User: The target is the UPF0102 protein ENP46_16745 from Chloroflexota, or possibly one domain of it, and the binder is a nanobody.

Target sequence: MMDRRRLGTAGERLAARYLEGQGYRVLARNVRLPPWGEIDLVAERDGTLVLVEVRVRRGHAFGGALASIGPTKRTRMLRTALAYLATLGDAAPPARIDLVAVTLDRAGRPVHIIHITNAVEAE

Starting design: QVQLQESGGGLVQAGESLRLSCAASGGTFSRYAMGWFRQAPGKEREFVASITPTGGAQYAMDFVKGRFTISRDNSKNTLYLQMNSLKPEDTAVYYCAARRAGYLSDREELYDYWGQGTQVTVSS

Structure prediction before any mutation:
Amino acid sequence: MMDRRRLGTAGERLAARYLEGQGYRVLARNVRLPPWGEIDLVAERDGTLVLVEVRVRRGHAFGGALASIGPTKRTRMLRTALAYLATLGDAAPPARIDLVAVTLDRAGRPVHIIHITNAVEAE
Amino acid sequence: QVQLQESGGGLVQAGESLRLSCAASGGTFSRYAMGWFRQAPGKEREFVASITPTGGAQYAMDFVKGRFTISRDNSKNTLYLQMNSLKPEDTAVYYCAARRAGYLSDREELYDYWGQGTQVTVSS
Repeated sequence: MMDRRRLGTAGERLAARYLEGQGYRVLARNVRLPPWGEIDLVAERDGTLVLVEVRVRRGHAFGGALASIGPTKRTRMLRTALAYLATLGDAAPPARIDLVAVTLDRAGRPVHIIHITNAVEAE
Repeated sequence: QVQLQESGGGLVQAGESLRLSCAASGGTFSRYAMGWFRQAPGKEREFVASITPTGGAQYAMDFVKGRFTISRDNSKNTLYLQMNSLKPEDTAVYYCAARRAGYLSDREELYDYWGQGTQVTVSS
């Protein structure tokens, strides 16, 4: 049985591969922004920087609830993204926050991958 | 145009520390994302760490987390890699690299300028 750390790492690799298959260029993984948090993947397409949250679960049911984001998590994701963009200085490109939800079977194979663009927007 | 020169490599024993430096010339250092890569004998070059213009950092997950710290001093046009608790597996040529874009990448093909490398050898 895969532990939570290995499950998360496997899910992030699958999410990166999925995004590349969709025409994104995956630039970086596991970008840490203490004290705010971590960005799981950083990708780019068409001049837009895409900051990606990856969620992973085992099972065979569709993971619709896996793709929903509560208010506390939404705020933390936004703060982390803004912190990252601030480190870029004046040359920060247009950016958005996406969610990729990965459901794995017991063997660690992907059952479903859901990609939600603009999963978190600043108000 | 940026030229990069690494220094600070050498022979050390396992468990010891080294600090690598990378001096940049060309006047635009403060706008670049910078990175460290390494290449062990017979292996492909691999990502170690990268840093944004103002200090946001990314590290290779599997082998450097917690032991290596990337930093930069924009007033001195210098990039650093502090390497602690060194292991024989860390033996490699370490390369400094610069990316014209200011945002991070762990992909070597996205870096525009490269240093000549500095050898780090860790004996057991």

How does this design sit?

Advisor: Its CDR3 lies along a target strand, with binder D106 pairing backbone to backbone with target L27. Binder Y103 and L104 cover nearby hydrophobic side chains, and R107 reaches target E20. In CDR2, T52 and T54 hydrogen-bond to target T87 at the end of a helix. Numbering is sequential along each chain, without an antibody scheme.

Every structure and binding effect here is predicted by computation, not measured. Each design mutates the incumbent, the best design so far, and is compared with it.

User: What happens with L104->Y and R107->G together?

Advisor: Binder L104 rests on target V31 and Y84, and its backbone hydrogen-bonds to Y84. R107 forms a salt bridge with target E20, bonds to the V26 backbone and touches L27. The design is a far poorer predicted binder, with no reliable pose. Tyrosine may crowd the site and glycine gives up the salt bridge, but their effects cannot be separated.

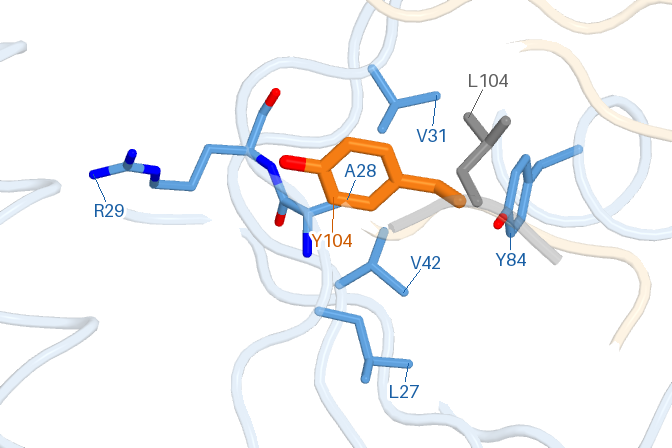
L104->Y laid onto the earlier pose near target V31 and Y84, with the old side chain gray, the new one orange and target residues blue. Here and below, any dashes link polar atoms that lie close in one sampled model; the description keeps to bonds found in a majority of the models.

User: And S105->F?

Advisor: Binder S105 touches target L27 and hydrogen-bonds to its backbone. The mutant scores below the incumbent, and its placement is uncertain. Phenylalanine has no hydroxyl and may be too bulky so close to the strand.

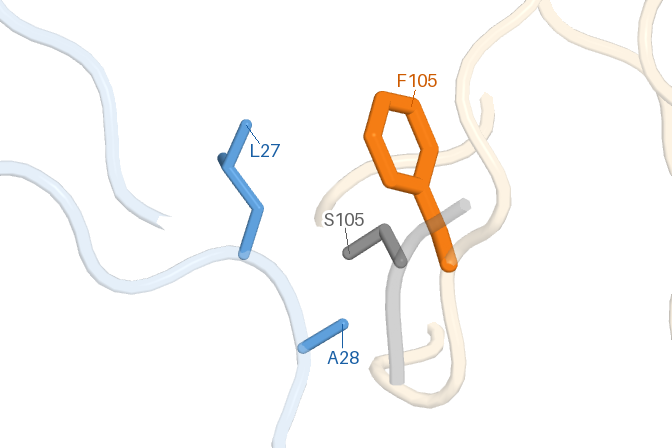
S105->F beside target L27 and A28.

User: What about G56->D with S105->A?

Advisor: Binder G56 only grazes target T87, while S105 has that bond to L27. The pair gives a predicted loss and no dependable pose. Losing the hydroxyl could explain both serine replacements, though here the aspartate could equally be responsible.

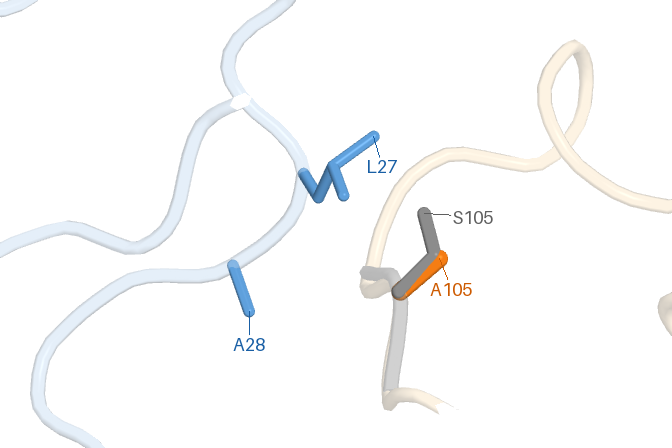
S105->A beside target L27 and A28.

User: How does P53->A fare?

Advisor: Binder P53 lightly brushes target T87 and L88. The modelled interface deteriorates, leaving the pose in doubt. Such slight contact explains little, but proline's ring may hold its neighbours T52 and T54 in position for hydrogen bonding.

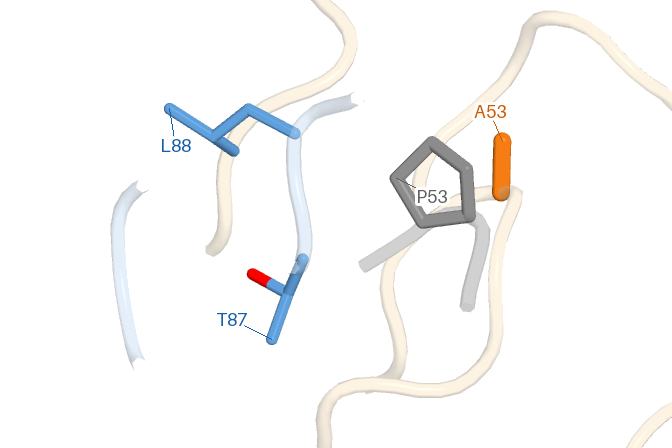
P53->A near target T87 and L88.

User: What does R107->D do?

Advisor: It reverses the charge of the binder residue paired with target E20. This design is a poorer predicted binder and cannot be placed with confidence. Aspartate probably repels E20 and is too short to reproduce arginine's bond to V26.

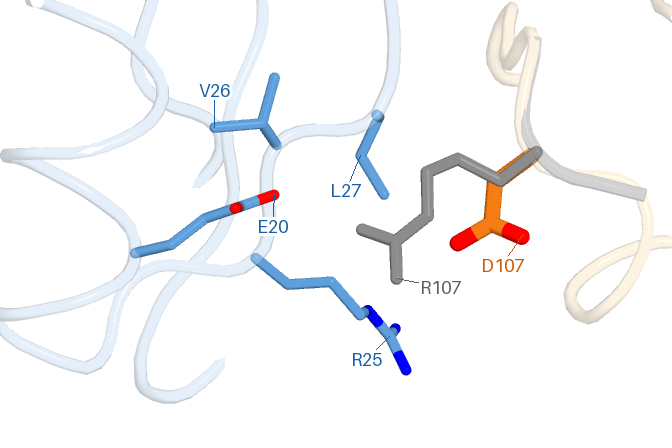
R107->D laid onto the earlier pose near target E20, R25, V26 and L27.

User: And P53->T?

Advisor: Threonine brings a branched, polar side chain to the binder position skimming target T87 and L88. It scores below the incumbent, with no trustworthy pose. Like alanine, it lacks the ring that may brace CDR2.

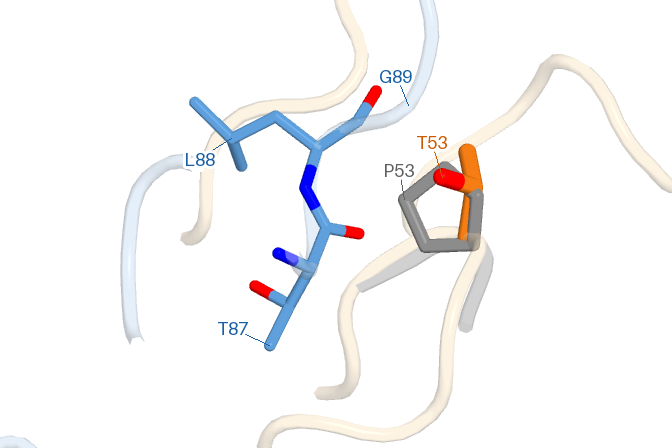
P53->T laid onto the earlier pose near target T87, L88 and G89.

User: What about G56->R with Y103->D?

Advisor: Binder G56 hardly meets target T87, whereas Y103 lies against L27, L49, L88 and P93 and hydrogen-bonds to E44. The predicted loss is large, and the pose is unresolved. A negative charge among leucines and near E44 seems costly, but the arginine may contribute too.

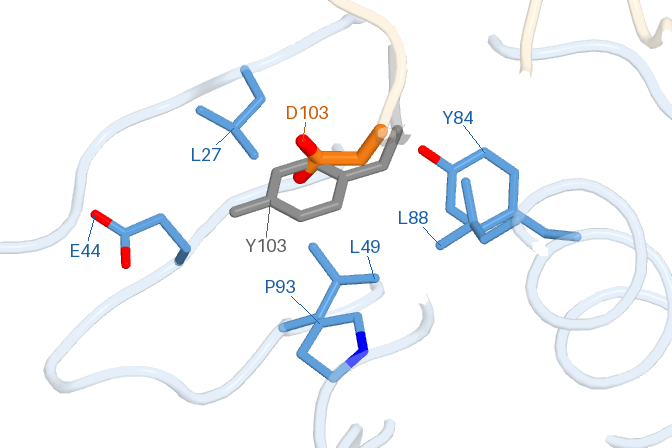
Y103->D among target L27, E44, L49, L88 and P93.

User: How about L104->V?

Advisor: This shortens the binder side chain resting on target V31 and Y84. The modelled interface deteriorates, and no clear binding arrangement emerges. Valine is still hydrophobic, but its shorter reach and branching next to the backbone may fit less well.

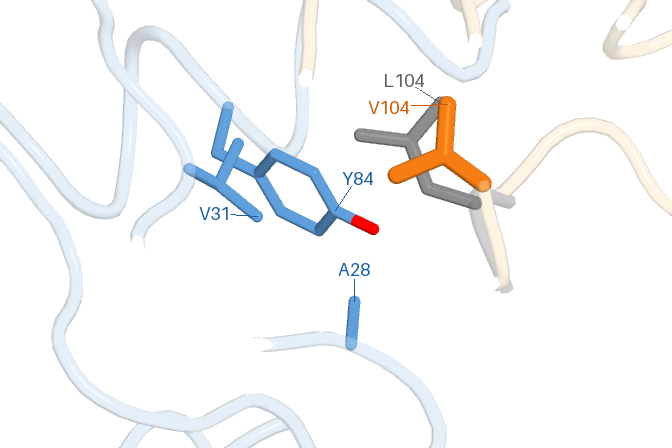
L104->V near target A28, V31 and Y84.

User: And Y103->R?

Advisor: Arginine replaces the binder ring that covers the target's leucine patch and bonds to E44. The result is a poorer predicted binder whose position is uncertain. Although arginine could in principle pair with E44, these largely hydrophobic surroundings probably disfavor a charge of either sign.

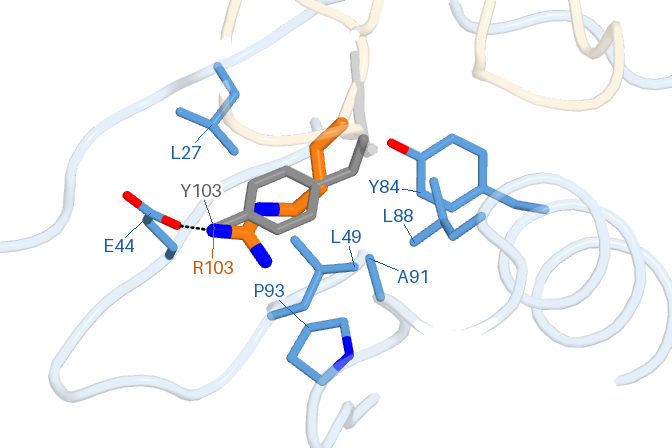
Y103->R among target L27, E44, L49, L88 and P93.

User: What does G56->Q do alone?

Advisor: It adds a neutral side chain where the binder just grazes target T87. The design scores below the incumbent, without a credible pose. The contacts offer no explanation, though the loop may need a backbone shape that glycine adopts most easily. That would also fit the paired designs carrying aspartate or arginine here.

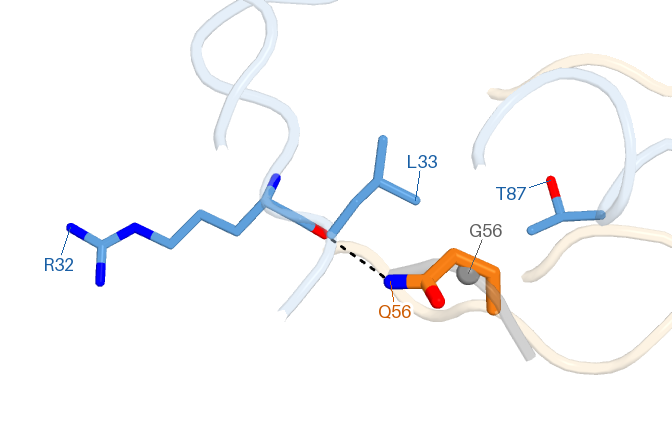
G56->Q near target R32, L33 and T87.

User: What happens with P53->W?

Advisor: A large aromatic side chain takes over proline's faint contact with target T87 and L88. There is a predicted loss, and the docking is unreliable. Small, polar and bulky replacements all fall short, which points to proline's backbone constraint more than its size.

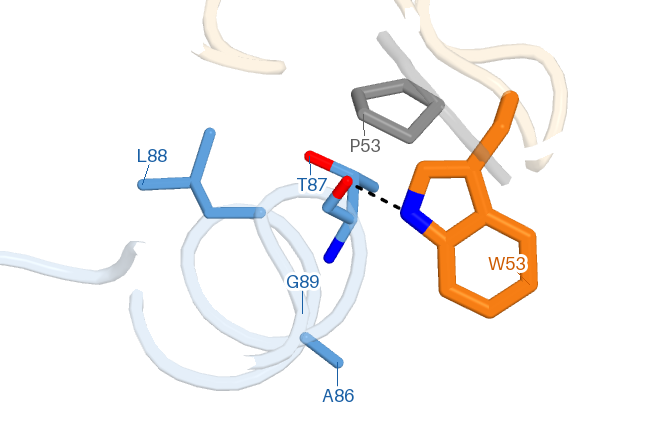
P53->W near target A86, T87, L88 and G89.

User: And A57->N?

Advisor: Binder A57 makes only glancing contact with target R32. The mutant is a poorer predicted binder, with no settled pose. That contact does not account for it; perhaps asparagine disturbs the loop beside binder Q58, which touches the target.

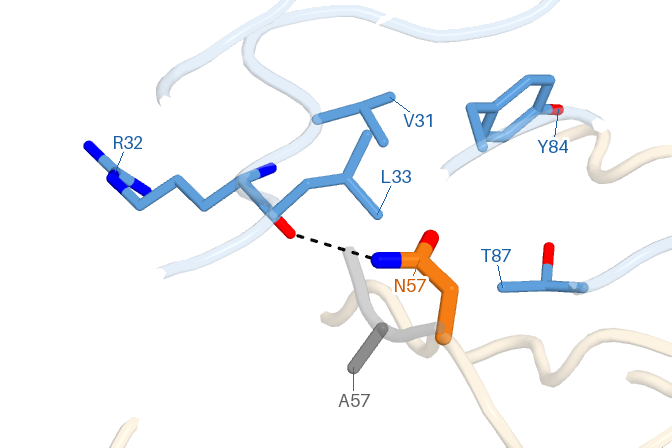
A57->N near target V31, R32 and L33.

User: What about Y103->N?

Advisor: This exchanges the ring touching target L27, L49, L88, P93 and E44 for a small, neutral amide. The modelled interface improves, and this design becomes the incumbent. Binder N103 rests on target L88 and loses the other contacts, so contacts alone do not explain the gain. Possibly a compact, uncharged residue lets CDR3 settle more comfortably than tyrosine or a charged residue does.

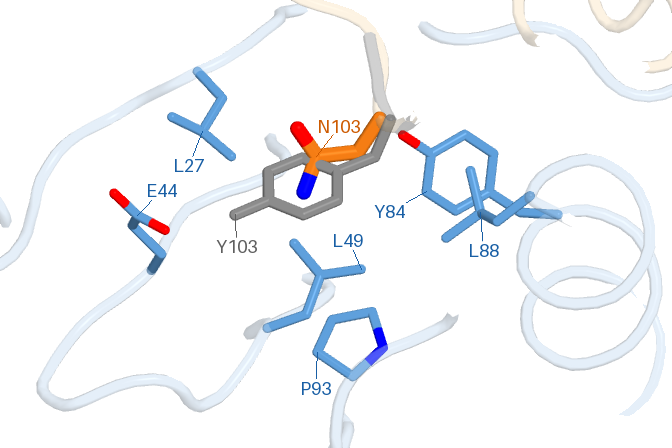
Y103->N among target L27, E44, L49, L88 and P93.

User: How does L110->Y fare on that background?

Advisor: In the incumbent, binder L110 lies against target R25 and L27. The design scores far above it, so Y110 is carried forward with N103. Tyrosine touches the same two residues, while binder L104 loses its contact with target V31. With no new partner to explain the gain, a plausible reason is that a flat ring covers the arginine and leucine better.

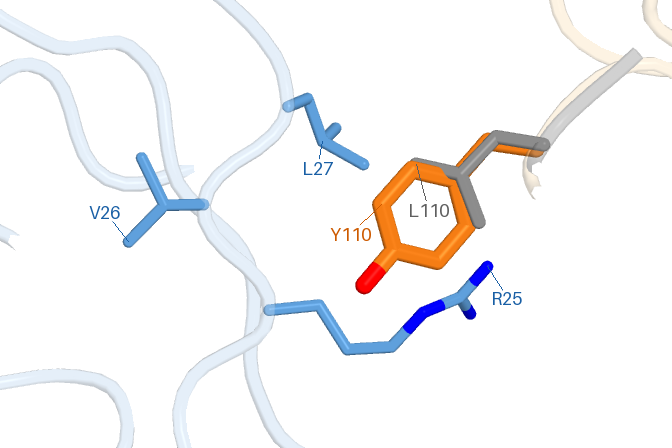
L110->Y beside target R25, V26 and L27.

User: What about R107->F with Y110->N?

Advisor: Binder R107 holds target E20 and the V26 backbone, and Y110 covers R25 and L27. This is a far poorer predicted binder, so the incumbent stays. F107 lies against target V26, L27 and R29, N110 hydrogen-bonds to R25, and binder R99 no longer sits near the like-charged R25. These changes apparently cannot make up for losing the salt bridge and the tyrosine's packing, though neither mutation can be blamed individually.

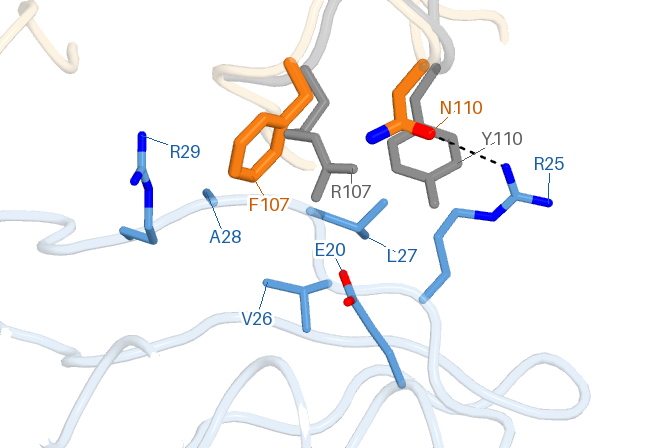
R107->F and Y110->N near target E20, R25, V26, L27 and R29.

User: And G102->P with N103->P?

Advisor: Binder G102 scarcely reaches target L88, and N103 now rests on L49 and L88. The pair brings a predicted gain and becomes the incumbent. P102 sits against target L88 and A91, and P103 against L49 and P93. Elsewhere, binder R31 gains a salt bridge with target D90 and contact with A91, while Q58 adds a hydrogen bond to the N30 backbone. The prolines may stiffen CDR3 while offering compact nonpolar surfaces, but the credit belongs to the pair.

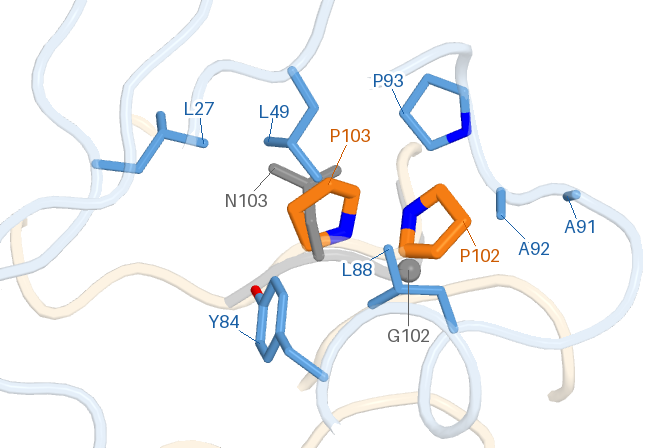
G102->P and N103->P near target L49, L88, A91 and P93.

User: What does D106->W do?

Advisor: Binder D106 pairs with the backbone of target L27, touches A28 and hydrogen-bonds to the R29 backbone. The modelled interface deteriorates sharply, with no convincing pose, and the incumbent stands. Tryptophan probably cannot fit this close to the strand or reproduce aspartate's hydrogen bonding.

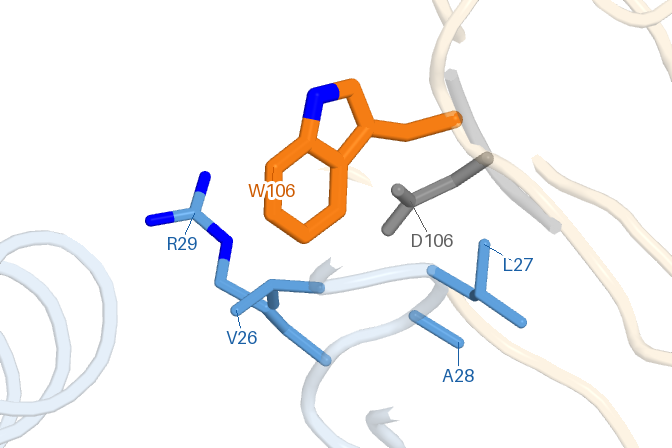
D106->W beside target V26, L27, A28 and R29.

User: Which design comes out best overall?

Advisor: The one carrying G102->P, Y103->P and L110->Y. It is a far better predicted binder than the start, and its interface is modelled with confidence.

Final sequence: QVQLQESGGGLVQAGESLRLSCAASGGTFSRYAMGWFRQAPGKEREFVASITPTGGAQYAMDFVKGRFTISRDNSKNTLYLQMNSLKPEDTAVYYCAARRAPPLSDREEYYDYWGQGTQVTVSS

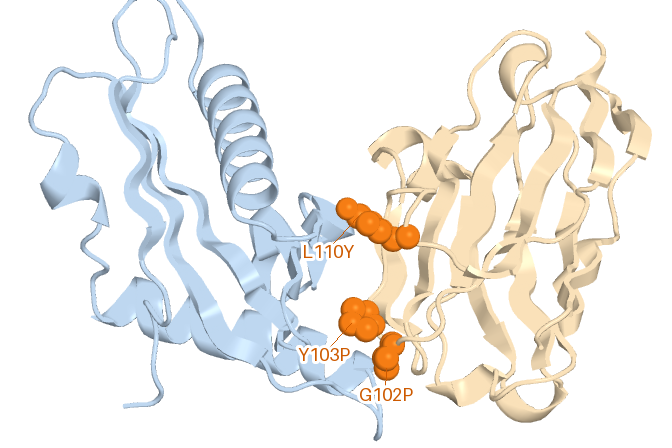
The whole final complex, with the target pale blue, the binder pale orange and the side chains that differ from the start as orange spheres.

User: What does this target want from a binder?

Advisor: The predictions favor close hydrogen bonding along the target strand from V26 to R29, supplied by binder S105 and D106, with R107 reaching E20. They favor an aromatic ring at binder position 110 over target R25 and L27, the largest predicted gain from one mutation. The hydrophobic patch around target L49, L88, A91 and P93 appears to suit compact, uncharged residues, best of all the prolines at binder positions 102 and 103, with L104 alongside on target Y84.

At target T87, the models keep hydrogen bonds from binder T52 and T54 and prefer P53, G56 and A57 unchanged. Binder R31 and R99 add salt bridges to target D90 and E44, although neither is tested by mutation.

The predictions argue against bulky side chains at binder positions 105 and 106, a charge at 103, shortening L104, replacing R107 and disturbing the CDR2 loop, even where it hardly meets the target.